# Nanobody variants against a Nocardia CBS domain-containing protein

The target is a CBS domain-containing protein from Nocardia: MTTAMLPPPPIHHPLEIPQHAVGVIHRVRDAVRALPAPTLPRDMLAATTVGDLAFTHVIDARTLAVVARKDRHIQPIAAMITEHLLGVTATVVGSAIMVTLR

The starting nanobody, numbered sequentially along its chain: QVQLVESGGALVQPGGSLRLSCAASGFTEGFAYYRWYRQAPGKEREWVAGIDSEENSTSYEDSVKGRFTISRDDARNTVYLQMNSLKPEDTAVYYCAKEVIRGPFVVQRYWGQGTQVTVSS

Folding the sequences together gives this model.
């Protein structure tokens, strides 16, 4: 069972979400990093995965930040995430792509 | 208010070395990453190296791997770029950037003013 039943916490910070909810976002991070690199018309480098093109950082139990090394790669990477991963949304915020569990 | 000040740029011969510094001041809350960028005349600004402040993981653009090292001194709130085996192609203005993710929908990027590196015989 990878998804917990989460009653509304009586109050708490997102960091108090159960351990397996944290495990889900880490699996999302691994999946994002393993996605095939998008087509990048003006780049000569042989990138093979999104992980070659971006840093990833877990913000909280429901949100992963994906930070492209180059600004022009932001939209292509966001498209790869949206196209290939179900159960998340990908929203560009400033220079980062915020990947959030639904 | 966050301020970043780069220093250490100079004119050096090919094969030489320089250490660039990026001194940060001001408080930020959130997850932060430091990056070095460079911009040669007539070219787009390009990423050179990055360091994750929480995991100390580093990454490098392919053309500088093995020659450049990014590092961090938390006590001095300073990030360094050690540049060895410099080539004329490394000539550029080098910029330090701090990127701060303050929450799921809040990201800020701060830039320094840049420091000139010239590699010329």
């Amino acid at each position: 069972m990878t998804t917990a039943m989460l009653p509304p916490p009586p109050i708490h910070h997102p960091l108090e979400i159960p351990q397996h909810a944290v495990g889900v976002i880490h699996r999302v991070r691994d999946a994002v990093r393993a996605l095939p690199a998008p087509t990048l018309p003006r780049d000569m480098l042989a990138a093979t995965t999104v992980g070659d093109l971006a840093f990833t950082h877990v913000i909280d139990a429901r949100t992963l930040a994906v930070v492209a090394r180059k600004d022009r790669h932001i939209q292509p990477i966001a498209a790869m995430i949206t196209e290939h991963l179900l159960g998340v949304t990908a929203t560009v915020v400033g220079s980062a792509i915020m990947v959030t569990l639904r | 208010q966050v301020q970043l000040v780069e220093s250490g740029g100079a004119l050096v011969q090919p094969g030489g070395s320089l250490r660039l510094s990026c001194a940060a001041s001001g408080f930020t809350e959130g997850f932060a990453y430091y990056r070095w960028y460079r911009q040669a005349p007539g070219k787009e600004r390009e990423w050179v190296a990055g360091i994750d402040s929480e995991e100390n993981s580093t990454s490098y653009e392919d053309s500088v791997k093995g020659r450049f090292t990014i590092s961090r001194d938390d006590a001095r709130n300073t990030v360094y770029l050690q540049m060895n085996s410099l080539k004329p192609e490394d000539t550029a203005v080098y910029y330090c950037a701090k990127e701060v993710i303050r929450g799921p929908f809040v990201v800020q990027r701060y830039w320094g003013q840049g420091t000139q590196v010239t590699v010329s015989s």

All structures and effects on binding are computational predictions, not measurements.

## Trial 1: V106S

Carrying V106S, the binder is predicted to bind better than the starting design. Neither valine nor serine at this CDR3 position keeps steady contact with the target, so the contacts do not explain the gain. This variant becomes the working design.

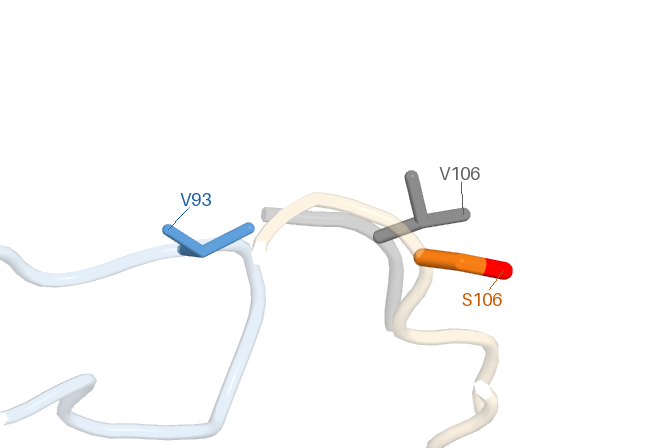
V106S near target V93, with the old side chain gray, the new one orange and target residues blue. In every panel, a dashed line is a polar contact in that particular model; some don't hold up in repeat predictions, and the text doesn't count them.

## Trial 2: S59I

S59I leaves predicted binding level with the working design. In CDR2, serine touches and hydrogen-bonds to target R69. Isoleucine still touches R69 and trades the bond for packing against target F55, perhaps an even exchange. S59 stays.

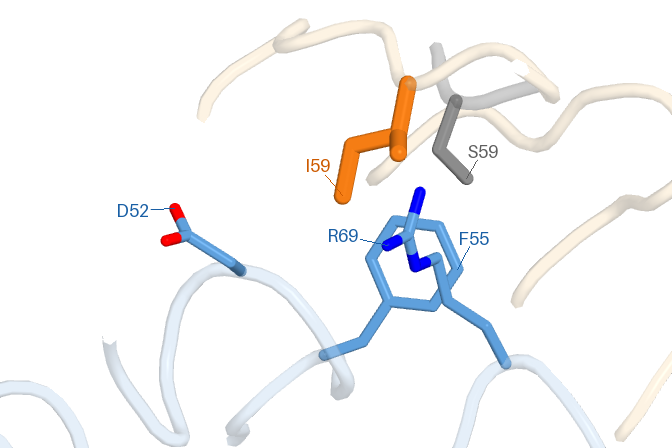
S59I beside target D52, F55 and R69.

## Trial 3: F105Y

The F105Y variant shows essentially unchanged predicted binding. Either ring at this CDR3 position only grazes target V93, so the added hydroxyl probably has little to engage. F105 stays.

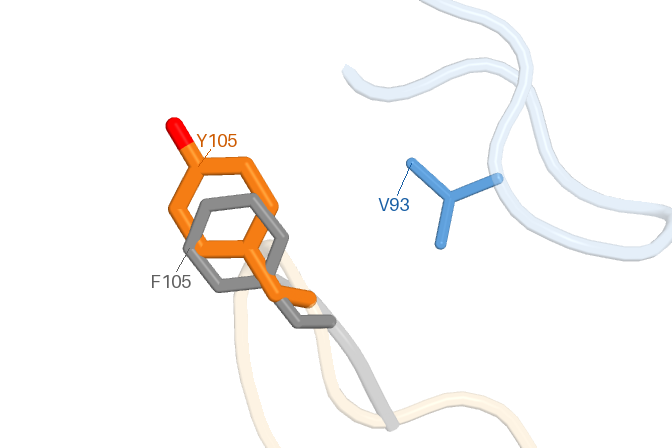
F105Y beside target V93.

## Trial 4: F31T+V107I

Carrying F31T+V107I, the binder is predicted to bind far worse than the working design. Beforehand, F31 in CDR1 rests on target H57, and V107 in CDR3 on target V93 and A96. The variant cannot be placed reliably. Losing the ring or crowding the CDR3 site could be responsible, and neither change is kept.

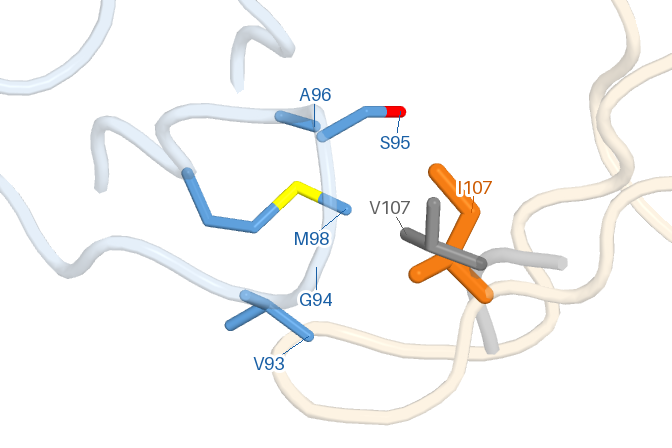
V107I with target V93, A96 and M98.

## Trial 5: F31W+D52Y

F31W+D52Y leaves predicted binding about flat. Tryptophan keeps the contact with target H57 and adds V67. In CDR2, tyrosine touches target F55 as aspartate does, also reaching V67 and hydrogen-bonding to the R69 backbone. Target F55 gains binder S57 as a partner but loses binder Y33. The extra contacts bring no net benefit, and the working design stands.

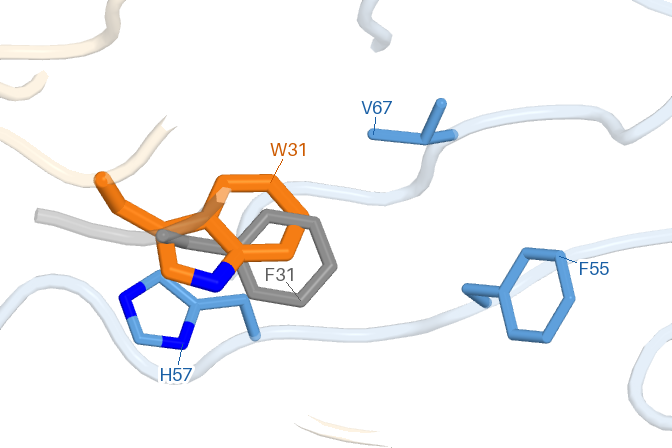
F31W with target F55, H57 and V67.

## Trial 6: F31N+P104V

The F31N+P104V variant shows much poorer predicted binding and is dropped. It removes the ring lying on target H57 and the CDR3 proline lying on target T63, and its placement is uncertain. Lost aromatic packing or a looser loop could explain this, but the two effects cannot be separated.

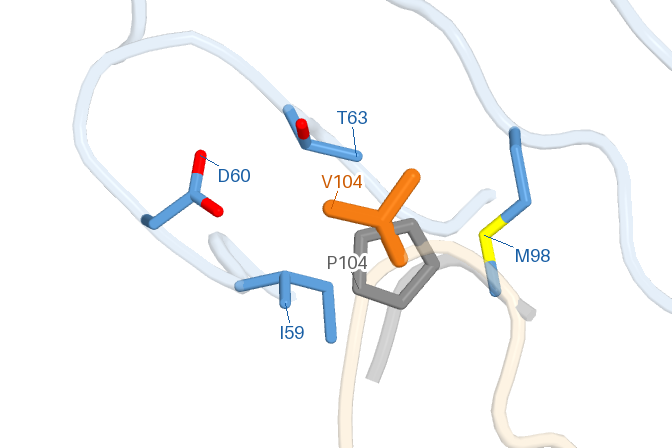
P104V with target I59, T63 and M98.

## Trial 7: Y33I+E99D

With Y33I+E99D, the binder is greatly improved in predicted binding. In CDR1, isoleucine covers target F55 and V67 as tyrosine does, while in CDR3 aspartate preserves glutamate's hydrogen bond to target S95. Elsewhere, binder E55 gains a salt bridge to target R33, and binder I101 reaches target A65. The smaller side chains may let the binder settle more closely. Both changes enter the working design.

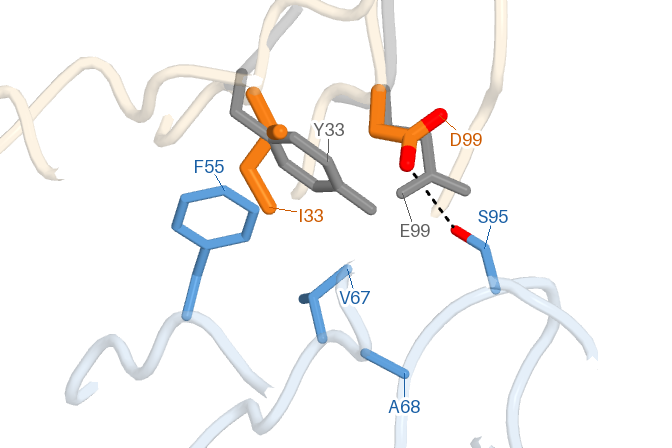
Y33I+E99D with target F55, V67 and S95.

## Trial 8: D52Y+E54W

D52Y+E54W sends predicted binding sharply down. Position 52 stays on target F55, while position 54, also in CDR2, swaps a hydrogen bond to target H57 for packing on F55 and H57. The binder shifts, perhaps to fit two bulky rings, and its I33, E55 and I101 lose target F55, R33 and I59, respectively. Neither change is kept.

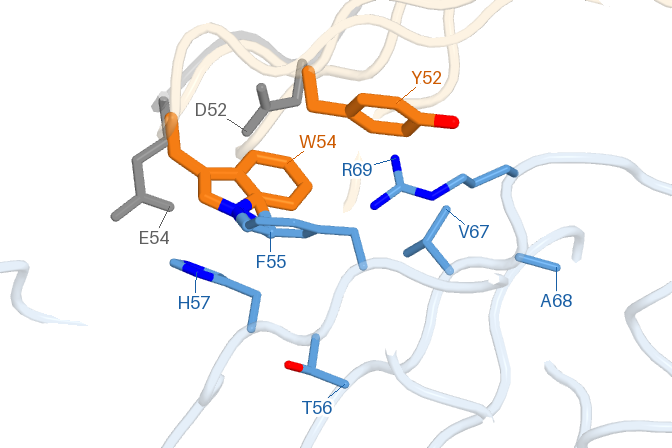
D52Y+E54W near target F55 and H57, with the old binder laid onto the new pose.

## Trial 9: V107E+R109K

The V107E+R109K variant shows far weaker predicted binding and is set aside. In CDR3, V107 sits on target V93 and A96, and R109 forms a salt bridge with target D71. Both replacements hydrogen-bond to target S95 instead, probably poor compensation for nonpolar packing and a charge pair.

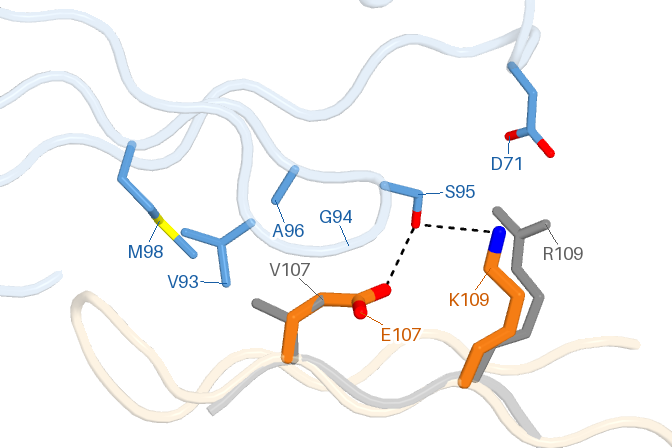
V107E+R109K with target D71, V93, S95 and A96.

## Trial 10: G50D+V107F

Carrying G50D+V107F, the binder is predicted to bind better than the working design. In CDR2, glycine hardly reaches target F55, whereas aspartate lies against F55 and R69 and forms a salt bridge with the latter. Phenylalanine extends position 107's coverage of target V93 and A96 to G94 and S95. These gains seem to outweigh the hydrogen bonds lost from binder S59 to target R69 and binder D99 to target S95. Both changes are carried forward.

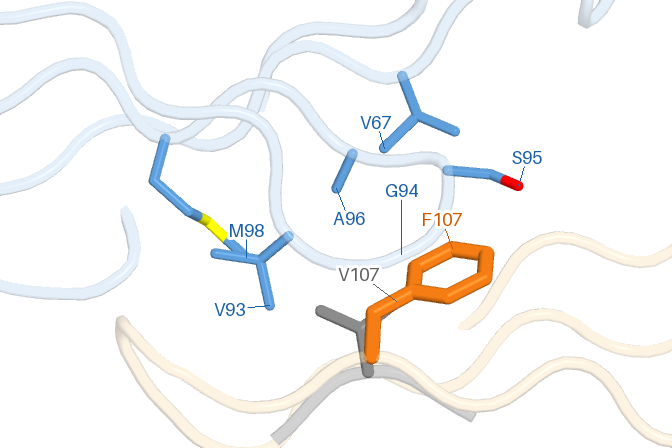
V107F with target V93, G94, S95 and A96.

## Trial 11: I33Y+T58A

I33Y+T58A puts predicted binding far below the working design. The restored tyrosine still contacts target F55 and V67. In CDR2, alanine loses threonine's glancing contact with target R69, and neighboring S57 loses its hydrogen bond to that arginine. The result fits a preference for isoleucine at 33, though T58A may contribute. Both are dropped.

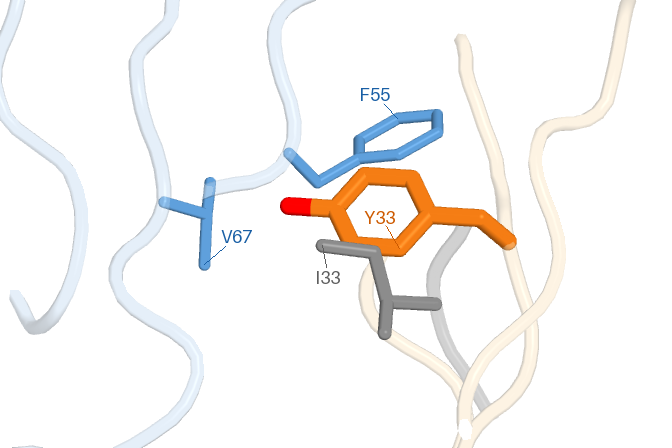
I33Y with target F55 and V67.

## Trial 12: E55Y+P104T

The E55Y+P104T variant shows much poorer predicted binding and is not kept. In CDR2, tyrosine forfeits the salt bridge to target R33 and only brushes R29. Where proline meets target I59 and T63, threonine meets T63 and M98, hydrogen-bonding to T63. Binder S57 also loses its bond to target R69. The missing charge pair is a plausible cause, but is not isolated.

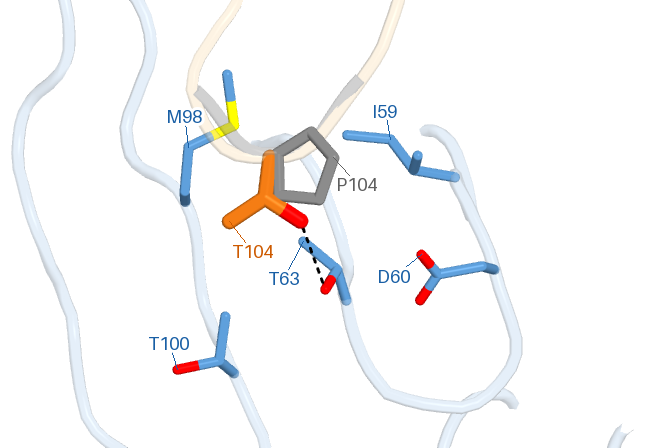
P104T with target I59, T63 and M98.

## Trial 13: I33T

With I33T alone, the binder is severely impaired in predicted binding. Threonine keeps target F55 but leaves V67 and hydrogen-bonds to H57. Binder F31 and S59 gain contacts, while binder W47, E54 and E55 lose their interactions with target K70, H57 and R33, respectively. Isoleucine stays, and its nonpolar bulk may help seat the wider interface.

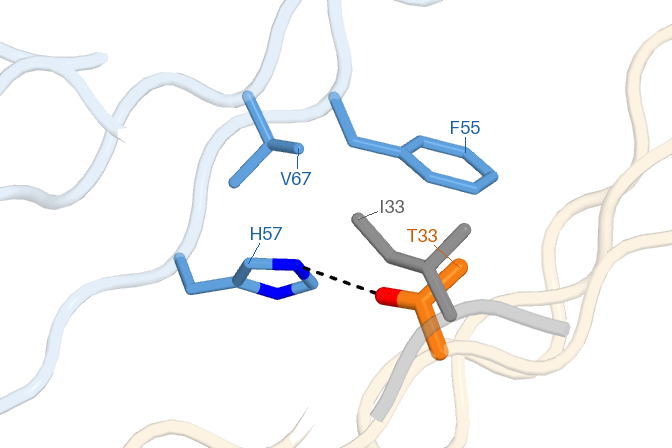
I33T with target F55, H57 and V67.

## Trial 14: D52Y+E54Y

D52Y+E54Y lowers predicted binding steeply. Binder Y52 remains on target F55 and takes over the hydrogen bond to H57, leaving binder Y54 without a steady partner. Binder S59 replaces S57 in bonding to target R69, and the salt bridge to target R33 disappears. As in trial 8, two rings seem to suit this loop less than two acids. Neither is kept.

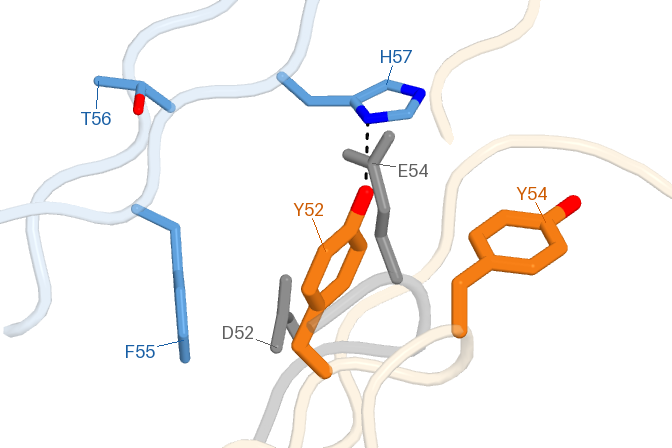
D52Y+E54Y with target F55, T56 and H57.

## Trial 15: D50Y

The D50Y variant shows far poorer predicted binding. Tyrosine touches target F55 but gives up both packing and salt bridge with R69. Binder S59 gains target F55 as binder I33 and D52 lose it, and binder R35 loses its bond to the target R69 backbone. Aspartate's charge and compact size probably both matter, and it stays.

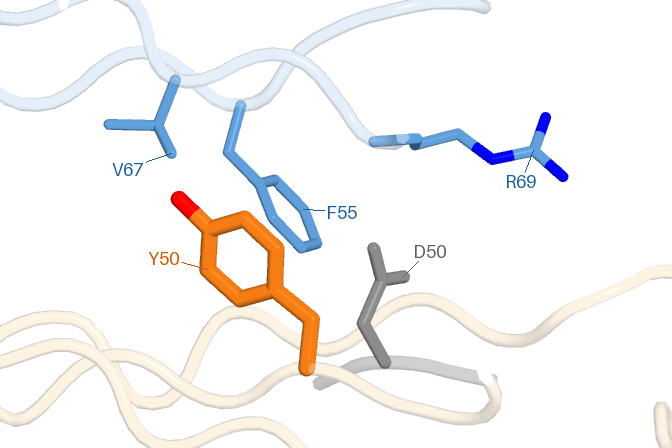
D50Y with target F55, V67 and R69.

## Trial 16: R35Y+R109M

Carrying R35Y+R109M, the binder is expected to bind far more weakly. In the working design, R35 in CDR1 hydrogen-bonds to the backbone of target A68 and R69, and binder R109 pairs with target D71. The variant has no dependable pose, suggesting that at least one arginine anchors the interface. Both arginines stay.

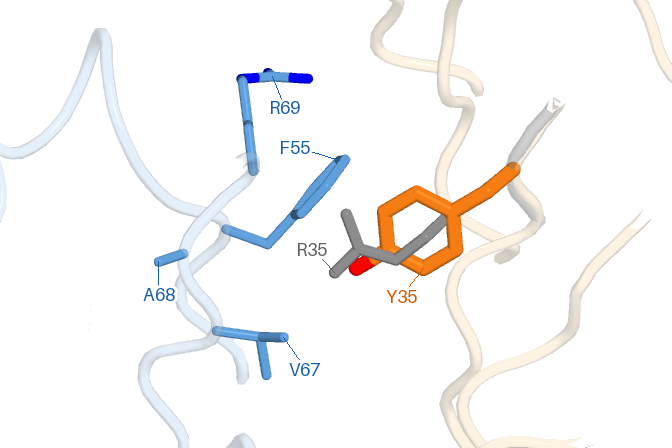
R35Y near target A68 and R69, with the variant laid onto the earlier design's pose.

## Trial 17: F31Q+S57Y

F31Q+S57Y brings predicted binding sharply down and is dropped. Position 31 moves from target H57 to I59, and CDR2 position 57 exchanges its hydrogen bond to target R69 for packing on F55. Binder D52 and S59 gain bonds to target H57 and R69. These apparently fail to offset the links that binder R35, E54 and E55 lose to target R69, H57 and R33.

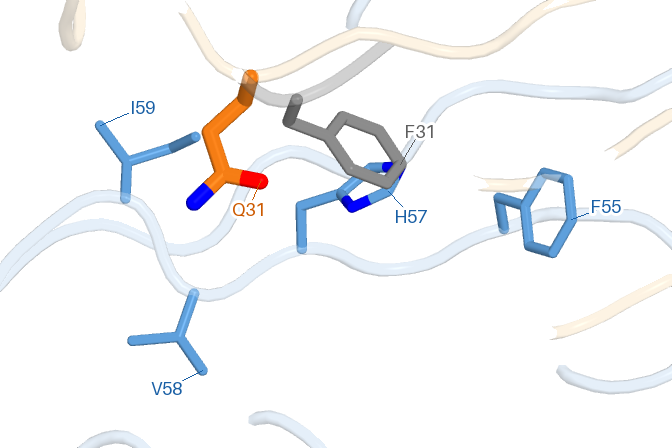
F31Q with target H57 and I59.

## Trial 18: S57Y

The S57Y variant shows much weaker predicted binding even with binder F31 intact. Tyrosine again trades the bond to target R69 for contact with F55, and binder W47, E54 and E55 lose their interactions with target K70, H57 and R33. The ring probably disturbs how CDR2 sits, so trial 17 cannot be blamed specifically on F31Q. S57 stays.

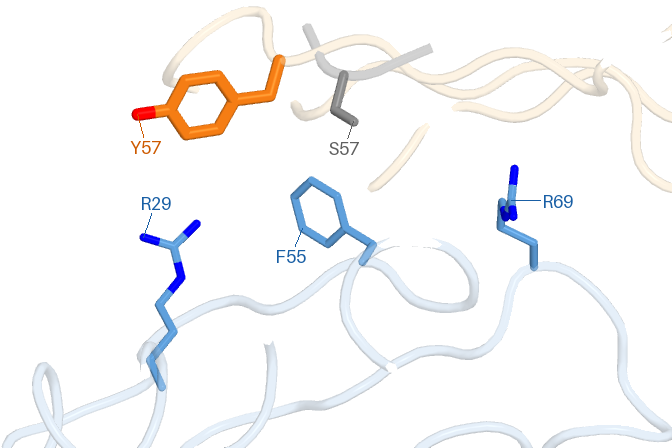
S57Y with target R29, F55 and R69.

## Trial 19: D52Y+F107R

With D52Y+F107R, the binder is heavily impaired in predicted binding. The original residues rest on target F55 and the V93 to A96 stretch, respectively, and the variant cannot be positioned with confidence. Arginine may suit that uncharged stretch poorly, though D52Y could share the blame. Neither change is kept.

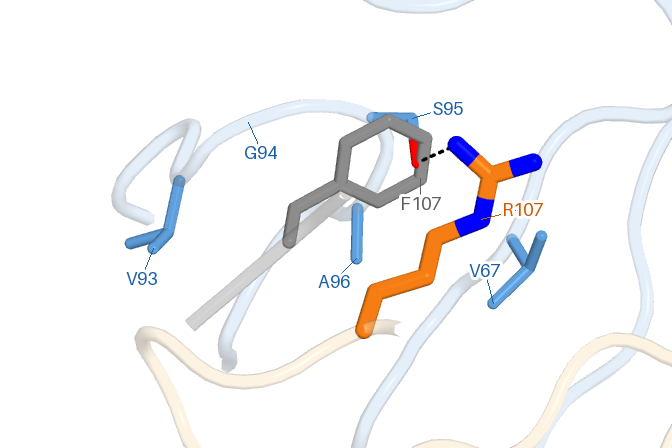
F107R with target V93, G94, S95 and A96.

## Y33I+G50D+E99D+V106S+V107F

The best design overall has a confidently modelled interface and is predicted to bind far better than the start: QVQLVESGGALVQPGGSLRLSCAASGFTEGFAIYRWYRQAPGKEREWVADIDSEENSTSYEDSVKGRFTISRDDARNTVYLQMNSLKPEDTAVYYCAKDVIRGPFSFQRYWGQGTQVTVSS

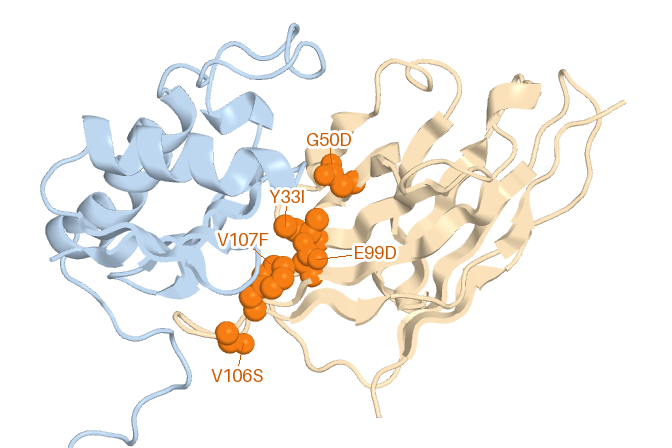
The final complex, with the target pale blue, the binder pale orange and side chains that differ from the start as orange spheres.

## What this target wants from a binder

The predictions favor nonpolar packing on the target's strands. Binder position 33 does best with isoleucine against target F55 and V67. Paired changes also support an aromatic residue at 31 on target H57, proline at 104 on target I59 and T63, and phenylalanine at 107 across target V93 to A96. Serine is favored over valine at binder position 106, despite lacking steady contact.

Around this packing, they favor complementary charges and hydrogen bonds. Single changes support compact binder D50 and S57 facing target R69. With less direct evidence, binder E55 pairs with target R33, binder R109 with target D71, binder E54 with target H57, and binder R35 with the target backbone at A68 and R69. Framework W47 and E61 meet target K70 but are untested.

The predictions disfavor threonine at binder position 33 and tyrosine at 50 or 57. In combination with other changes, they also disfavor a ring at 54, a charge at 107 and a small polar residue at 31. Every variant seen to lose the salt bridge to target R33 fares far worse, so added contacts are best sought where they leave this polar network intact.